The target was a VOC domain-containing protein.

Target sequence: MSPTIRSLVIPVSDLDAAKAVYTALLGAPHTDESYYVGYNVDGFEVALNPGDETAGPVAFADVEDLDATRETLLAAGATERTAPRHVAPETRICVLADADGNPFGLRGRQTSALPGASGGAVSGG

Starting nanobody, numbered sequentially along the chain: QLQLVESGGGLVQAGGSMRLSCAASRNEDFNWVGWHRQAPGKQRELVAKIVGKKIDYADSVKGRFTISRDNTKNTVYLQMNSLKVEDTAVYYCAAGLSFGFEPYWGQGTQVTVSS

A model of the two together, with the target as the first chain:
Amino acid sequence: MSPTIRSLVIPVSDLDAAKAVYTALLGAPHTDESYYVGYNVDGFEVALNPGDETAGPVAFADVEDLDATRETLLAAGATERTAPRHVAPETRICVLADADGNPFGLRGRQTSALPGASGGAVSGG
Amino acid sequence: QLQLVESGGGLVQAGGSMRLSCAASRNEDFNWVGWHRQAPGKQRELVAKIVGKKIDYADSVKGRFTISRDNTKNTVYLQMNSLKVEDTAVYYCAAGLSFGFEPYWGQGTQVTVSS
């Protein structure tokens, strides 16, 4: 199992305002949707995601087997903050924390996508 | 699996009103919900969205359309008043969960405004 940390997800309450800040820092986003703004920083994704901004940024590791990785990390002393759940048709996540309460996410992708509305597909991580 | 299903579309005369509904197949705490539309030969555009407590509308519908949600019914609504022929489009419901990179989309409902 070789997880790769590939993204930082920044929960924001005002996507347009956050976009102004992060575009000034990172340059133009590679994905710029009404519900998601993403920046590709040398293959690492910085993602602005509507949500509870008080949770703070969360780094996500891409994993092949979300459930097995989660079990391993819980056995190693992590605690659960968010149980595994779908956050998109192809994507499950969970959020764990270390002993100091620092959160980190696991992201598992499904290989079959449900077609959505045309022109509305999100470029995910 | 979670699905979004739109209803309420159809034919309406200009100046009329119509209410679209979008039902989620299970109770989810969506971080954001929204309506988009796509007219023939045009790109899909945002109509209205709710992100947390903030509501935003496209300039072309401000004052005429109202988005709302009823969390007890897992349903999002779009009330469309003073409809114009230019509002003719397929309307799509969309919603996202925390840390989602892809929204859930409905299959769309046709709204046709006749002059």

Nothing was measured in the lab; every structure and outcome here came from computational prediction.

## Trial 1: positions 54 and 98

Changing the binder's lysine 54 to tyrosine in CDR2 and serine 98 to leucine in CDR3 was predicted to impair binding severely. Lys54 had formed a salt bridge with target Asp14, while Ser98 had only grazed target Asn49, Arg85 and Val87. The variant could not be placed reliably, so the loss of that charge pair was only a possible cause. The starting design remained the current lead.

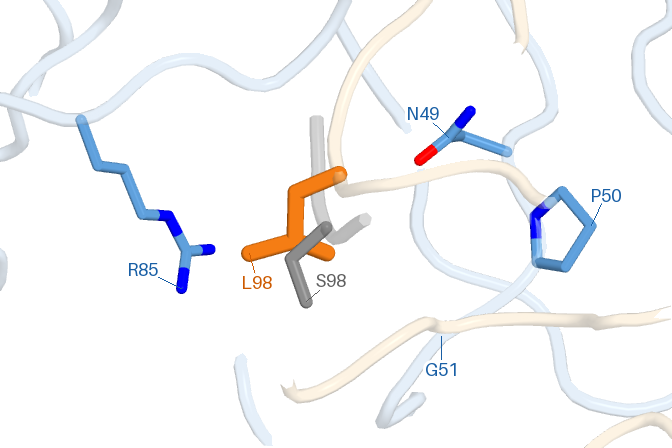
Serine 98 to leucine, overlaid on the earlier pose, with the old side chain gray, the new one orange, and target Asn49, Pro50, Gly51 and Arg85 blue. Dashes in these pictures mark polar contacts in a single prediction; the text follows the consensus of the predictions, so the two can differ.

## Trial 2: positions 98 and 99

Two CDR3 replacements, serine 98 to leucine and phenylalanine 99 to tyrosine, were expected to enhance affinity. Leu98 reached target Pro11, a nonpolar contact that serine had not made. Tyr99 stayed against the target's hydrophobic Val9, Val58, Phe60 and Ile93, though no longer Val95, and kept its backbone hydrogen bond to target Asn49. Elsewhere, binder Glu28 gained a salt bridge to target Arg85, and binder Trp105 left target Tyr35. Both replacements were carried forward, and the tolerance of leucine here cast suspicion on Tyr54 in the first trial.

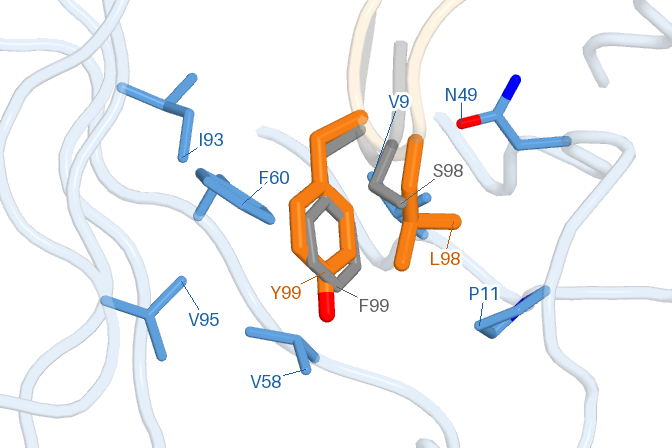
Serine 98 to leucine and phenylalanine 99 to tyrosine, with target Val9, Pro11, Phe60 and Ile93.

## Trial 3: positions 31 and 99

Asparagine 31 to histidine in CDR1, together with tyrosine 99 to histidine, was expected to reduce affinity sharply. Binder Asn31 had hydrogen-bonded to the backbone of target Pro50. A smaller, more polar ring at 99 plausibly suited the target's hydrophobic patch poorly, but there was no dependable pose to check.

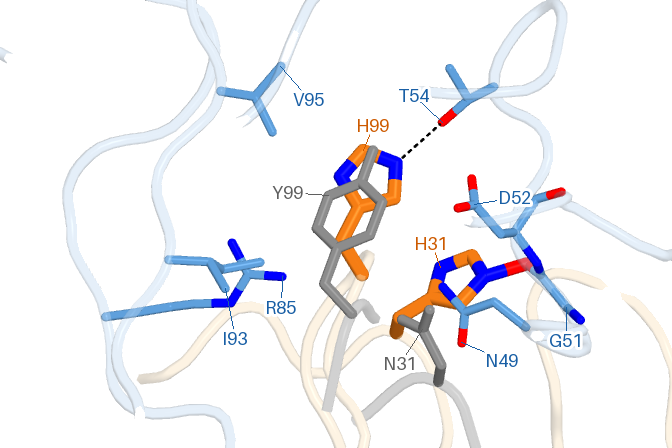
Histidine replacements at 31 and 99, with target Asn49, Gly51, Ile93 and Val95.

## Trial 4: positions 97 and 101

Leucine 97 to tyrosine and phenylalanine 101 to valine, both in CDR3, were predicted to impair binding greatly. In the current lead, Leu97 lay against target Val87, and Phe101 spanned target Val9, Tyr36, Ala47 and Arg107. Enlarging one side chain while shrinking the other may have spoiled the fit, although the variant's position was too uncertain to tell.

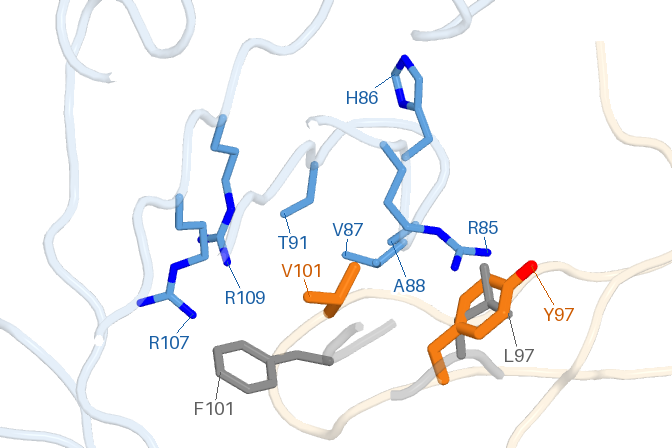
Leucine 97 to tyrosine and phenylalanine 101 to valine, overlaid on the earlier pose near target Val87 and Arg107.

## Trial 5: positions 31, 101 and 104

Expected affinity fell steeply with asparagine 31 to aspartate, phenylalanine 101 to glycine and tyrosine 104 to arginine. The binder shifted, and although its Asp31 found a salt bridge with target Arg85, Gly101 offered almost no contact and Arg104 abandoned target Val87, Ala88 and Pro89. The new charge pair apparently could not make up for the lost aromatic packing.

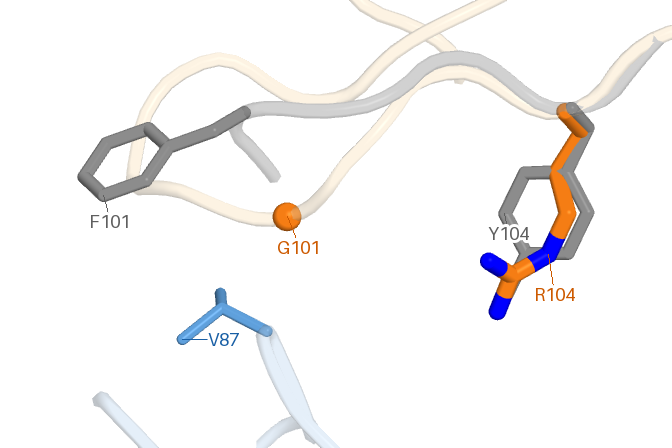
Phenylalanine 101 to glycine and tyrosine 104 to arginine near target Val87, with the old binder overlaid on the new pose.

## Trial 6: positions 101 and 102

Phenylalanine 101 to tyrosine with glutamate 102 to glycine was predicted to impair binding. Tyr101 made no lasting contact, and Gly102 lost the glutamate's packing against target Ala88. The pose shifted, and binder Leu46 and Lys49 let go of target Ser34. Either the added hydroxyl or a more flexible loop could have been responsible.

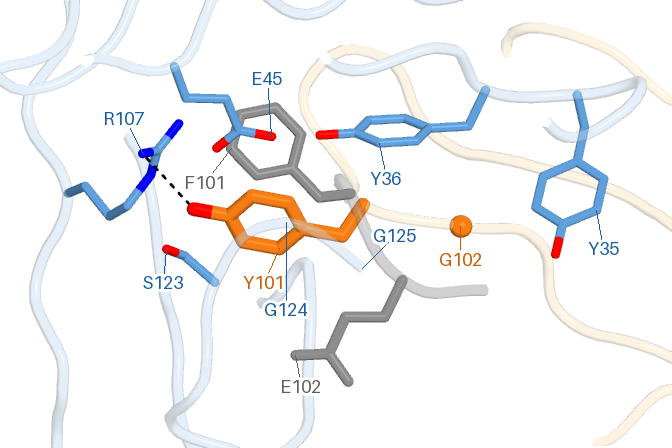
Phenylalanine 101 to tyrosine and glutamate 102 to glycine, with target Tyr35, Tyr36, Glu45 and Arg107.

## Trial 7: positions 98 and 104

Pairing leucine 98 to tyrosine with tyrosine 104 to phenylalanine was expected to reduce affinity. The contacts did not explain why. Tyr98 still met target Pro11 and added a hydrogen bond to the backbone of target Asp52, while Phe104 covered the same residues as its predecessor.

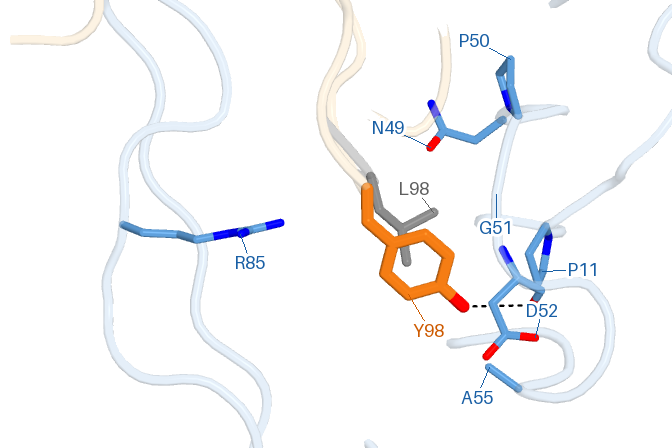
Leucine 98 to tyrosine, with target Pro11, Asn49 and Asp52.

## Trial 8: positions 97, 98 and 103

Leucine 97 to isoleucine, leucine 98 to glycine and proline 103 to leucine together brought a large predicted loss of binding. The original residues had touched target Val87, Pro11 and Tyr35, respectively. Glycine removed the side chain that reached Pro11 and may have loosened CDR3, but no trustworthy pose emerged.

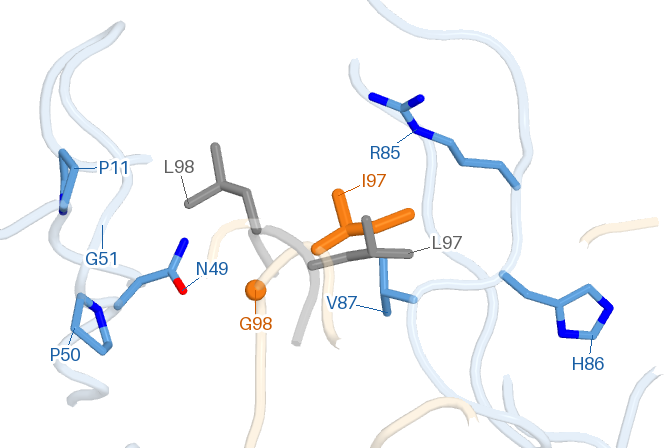
Leucine 97 to isoleucine and leucine 98 to glycine, with target Pro11, Asn49 and Val87.

## Trial 9: positions 51, 101 and 104

Valine 51 to isoleucine in CDR2, phenylalanine 101 to valine and tyrosine 104 to valine were predicted to impair binding. Ile51 stayed on target Pro50, but Val101 retained only target Tyr36, and Val104 had no consistent partner. The valines were probably too short to cover the surfaces that the rings had reached.

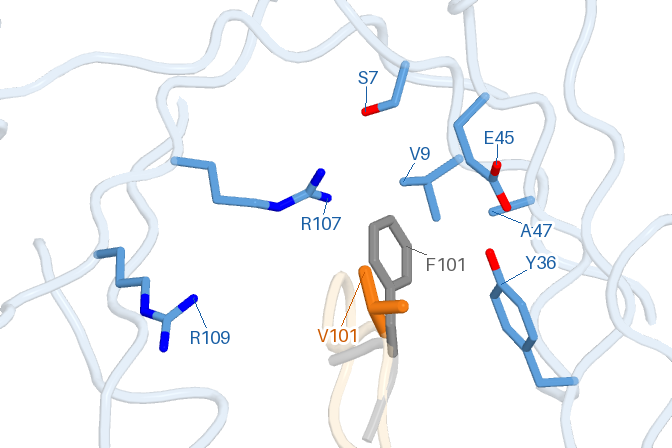
Phenylalanine 101 to valine, with target Val9, Tyr36, Ala47 and Arg107.

## Trial 10: positions 32, 101 and 103

Tryptophan 32 to tyrosine in CDR1, phenylalanine 101 to aspartate and proline 103 to leucine left expected affinity essentially unchanged. Tyr32 hydrogen-bonded to target Ser34, Leu103 kept target Tyr35, and Asp101 touched target Tyr36 while forming a salt bridge with target Arg109. The gains may have offset contacts lost by binder Leu46, Lys49 and Lys54. A ring at 101 was thus dispensable in this combination, but the trial 2 design remained the current lead.

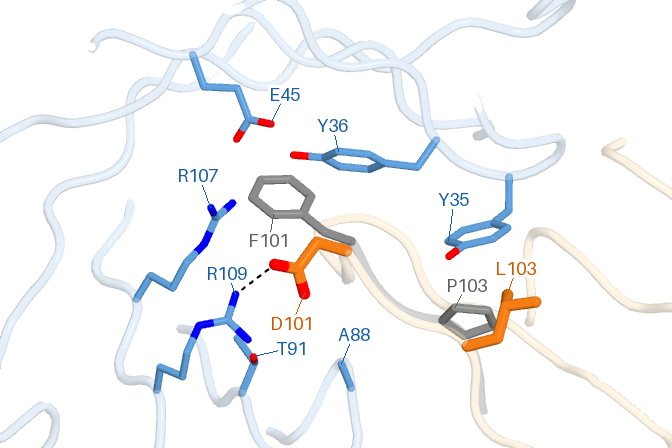
Phenylalanine 101 to aspartate and proline 103 to leucine, with target Tyr35, Tyr36 and Arg109.

## Trial 11: positions 51 and 103

Valine 51 to alanine with proline 103 to leucine was predicted to improve binding. Each position kept its target partner, Pro50 and Tyr35 respectively, and the differences lay elsewhere. Binder Trp32 gained a hydrogen bond to the backbone of target Ser34, and binder Phe101 reached target Thr91, although the Glu28 salt bridge to target Arg85 was among the losses. The loops may have settled more comfortably, and both replacements entered the current lead.

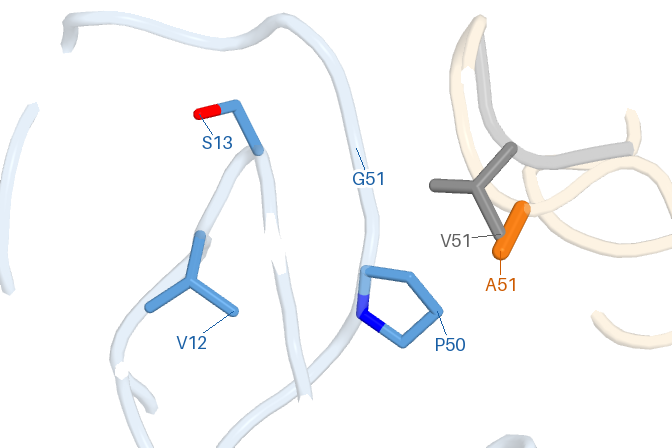
Valine 51 to alanine, with target Val12, Ser13, Pro50 and Gly51.

## Trial 12: positions 100 and 103

With glycine 100 to aspartate and leucine 103 to glutamate, affinity was expected to drop drastically. The Gly100 backbone had hydrogen-bonded to target Asn49, and Leu103 had rested on target Tyr35. Crowding at the glycine or the cost of burying carboxylates could account for this, though the binder could not be positioned with confidence.

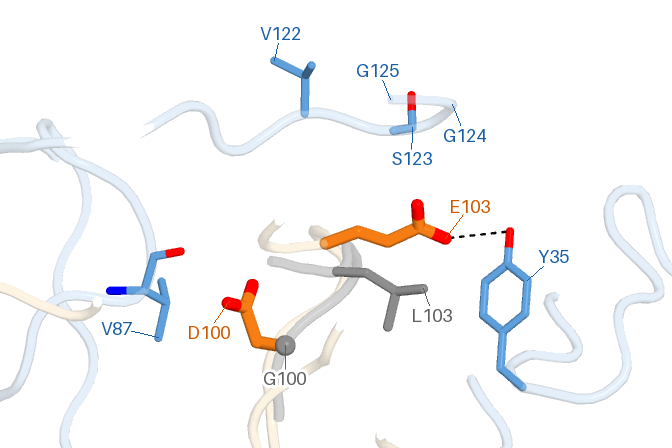
Glycine 100 to aspartate and leucine 103 to glutamate, with target Tyr35 and Val87.

## Trial 13: positions 54 and 103

Lysine 54 to arginine and leucine 103 to glycine were predicted to impair binding heavily. Arg54 preserved the salt bridge with target Asp14, whereas Gly103 lost target Tyr35, and binder Trp32 lost its hold on target Ser34. That made the missing side chain at 103 the likelier cause, although it was not tested alone.

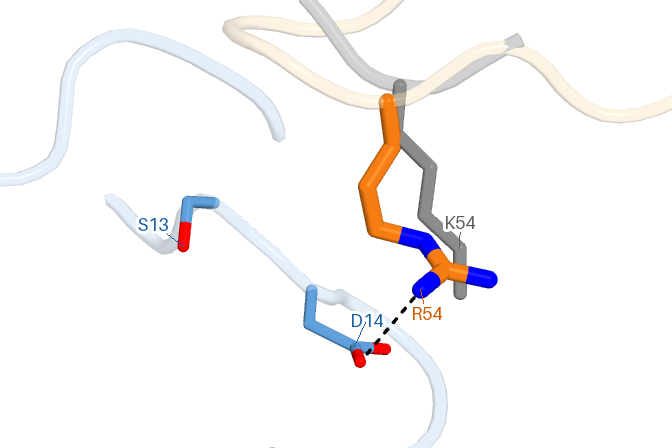
Lysine 54 to arginine, with target Ser13 and Asp14.

## Trial 14: positions 98 and 99

Changing leucine 98 to phenylalanine and tyrosine 99 to phenylalanine was expected to reduce affinity. Both kept their packing, and Phe98 added target Gly51, but binder Gly100 lost its backbone hydrogen bond to target Asn49. A small disturbance of the loop backbone may have outweighed the extra contact.

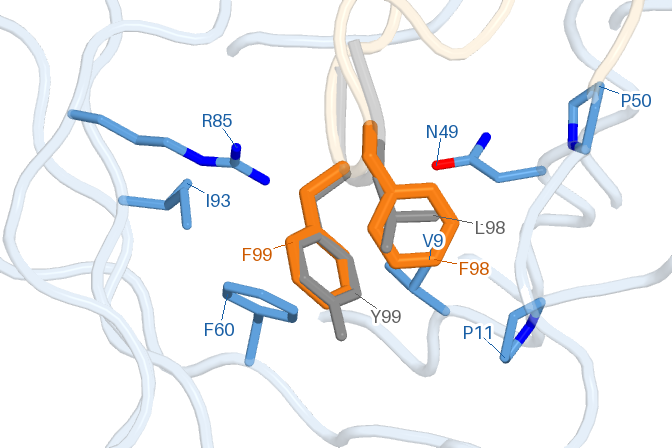
Phenylalanine replacements at 98 and 99, with target Val9, Pro11, Asn49 and Phe60.

## Trial 15: positions 53, 98 and 104

Lysine 53 to histidine in CDR2, leucine 98 to tryptophan and tyrosine 104 to phenylalanine were expected to enhance affinity. Where lysine had simply leaned on target Asp52, His53 added hydrogen bonds through both backbone and side chain. The broad indole of Trp98 kept target Pro11 and Asn49 and extended over Pro50, Gly51 and Glu53. Phe104 retained its partners, and binder Glu28 regained target Arg85. A fuller grip on the target's Asn49 to Glu53 stretch was the probable benefit, and all three replacements joined the current lead.

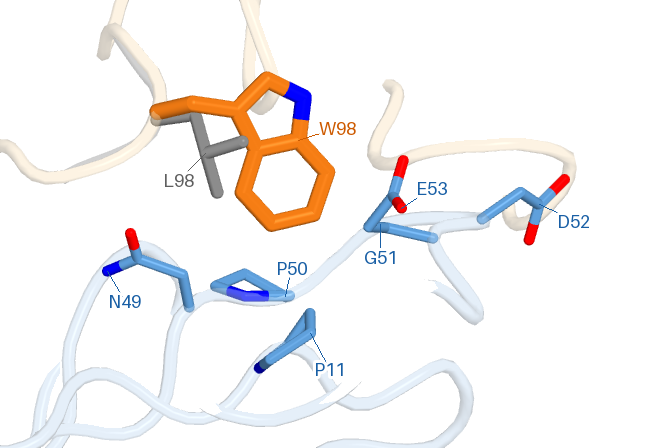
Leucine 98 to tryptophan, with target Pro11 and Asn49 through Glu53.

## Trial 16: positions 49 and 51

In CDR2, lysine 49 to methionine and alanine 51 to phenylalanine were predicted to impair binding severely. Met49 stayed on target Ser34, and Phe51 reached target Ser13 and Leu15 as well as Pro50. However, the binder moved, and its His53 lost the hydrogen bonds to target Asp52. The bulky ring may have acted as a wedge.

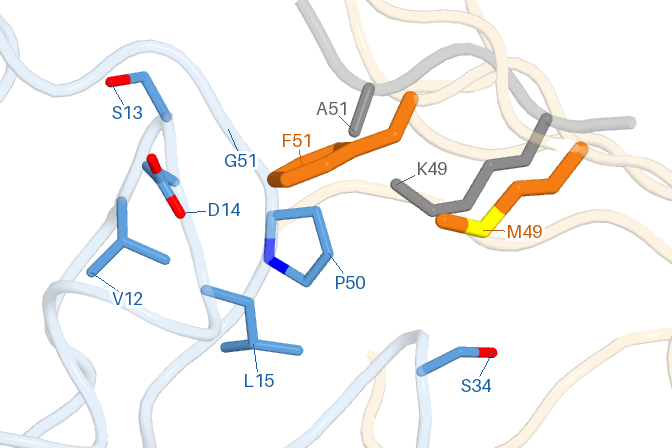
Lysine 49 to methionine and alanine 51 to phenylalanine, with target Ser13, Leu15, Ser34 and Pro50.

## Trial 17: positions 28, 31 and 102

Glutamate 28 to aspartate, asparagine 31 to proline and glutamate 102 to threonine were expected to reduce affinity greatly. Asp28 still paired with target Arg85, but Pro31, which cannot donate a hydrogen bond, merely rested against target Pro50. Thr102 kept target Ala88 and lost Pro89. Binder Trp32 and His53 also lost hydrogen bonding, suggesting that the disturbance had spread.

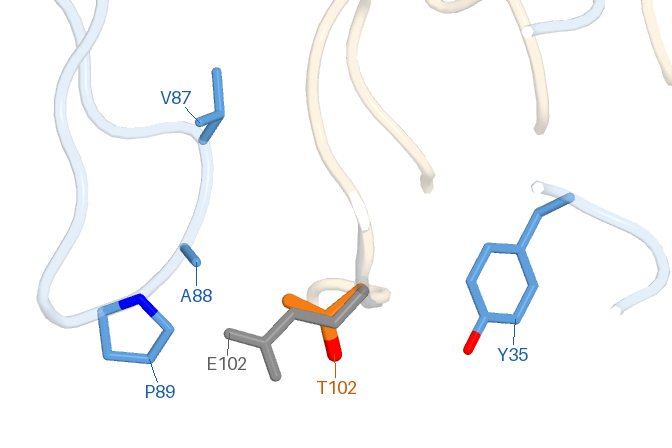
Glutamate 102 to threonine, with target Tyr35, Val87, Ala88 and Pro89.

## Trial 18: positions 32 and 103

Predicted binding weakened with tryptophan 32 to tyrosine and leucine 103 to isoleucine. Both still met target Tyr35, and Tyr32 bonded to the side chain of target Ser34, but tryptophan's bond to that residue's backbone was gone. Binder Glu28 also lost its salt bridge. Other contacts formed in exchange, so these losses were only a partial explanation.

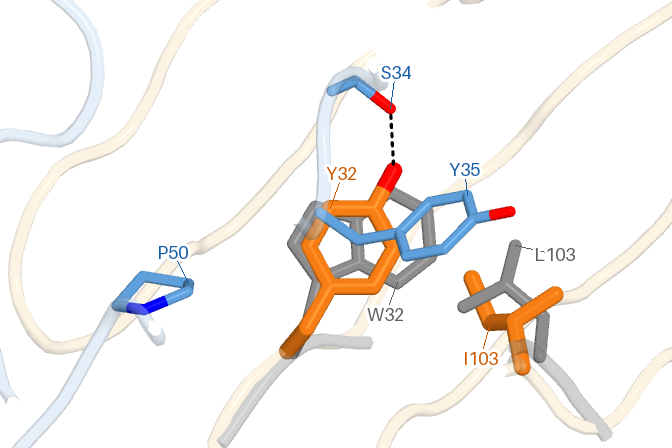
Tryptophan 32 to tyrosine and leucine 103 to isoleucine, with target Ser34, Tyr35 and Pro50.

## The final design and what the predictions favored

The trial 15 design was the best overall and was predicted to bind far better than the start, with moderate confidence in its modelled interface. It carried Ala51, His53, Trp98, Tyr99, Leu103 and Phe104.

Final sequence: QLQLVESGGGLVQAGGSMRLSCAASRNEDFNWVGWHRQAPGKQRELVAKIAGHKIDYADSVKGRFTISRDNTKNTVYLQMNSLKVEDTAVYYCAAGLWYGFELFWGQGTQVTVSS

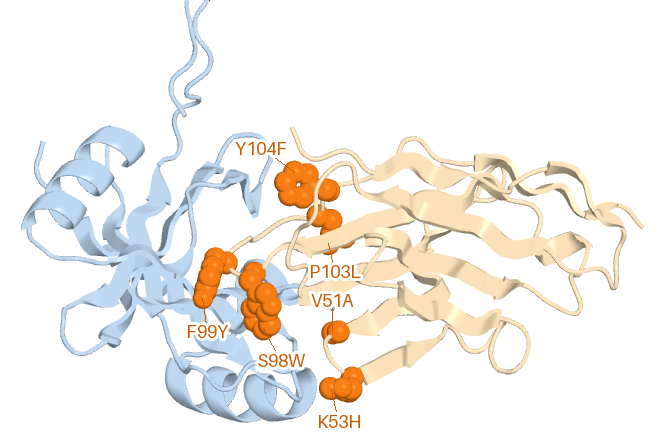
The final complex, with the target pale blue, the binder pale orange and the side chains that differ from the start as orange spheres.

The predictions favored a largely hydrophobic CDR3. Tyr99 sat on target Val9, Val58, Phe60, Ile93 and Val95, while its backbone and that of Gly100 bonded to target Asn49. Trp98 covered target Pro11 and the stretch around Pro50, where variants carrying smaller aromatics had fallen short. Leu97 and Phe104 supplied nonpolar surface at target Val87, as Leu103 did at target Tyr35. Phenylalanine was the safest choice at 101, though aspartate paired with a target arginine was tolerated in one combination.

Around that core, the predictions favored a small residue at binder position 51 and well-placed polar groups: Asn31 for the target's Pro50 backbone, Trp32 for target Ser34, His53 for target Asp52 and Glu28 for target Arg85.

They disfavored variants with glycine at binder positions 98 or 101 to 103, acids at 100 and 103, histidine at 99, proline at 31 or a bulky ring at 51. Because replacements always came in groups, these preferences were inferred from combinations. Extra contacts did not reliably help, particularly when the pose moved or existing hydrogen bonds were lost.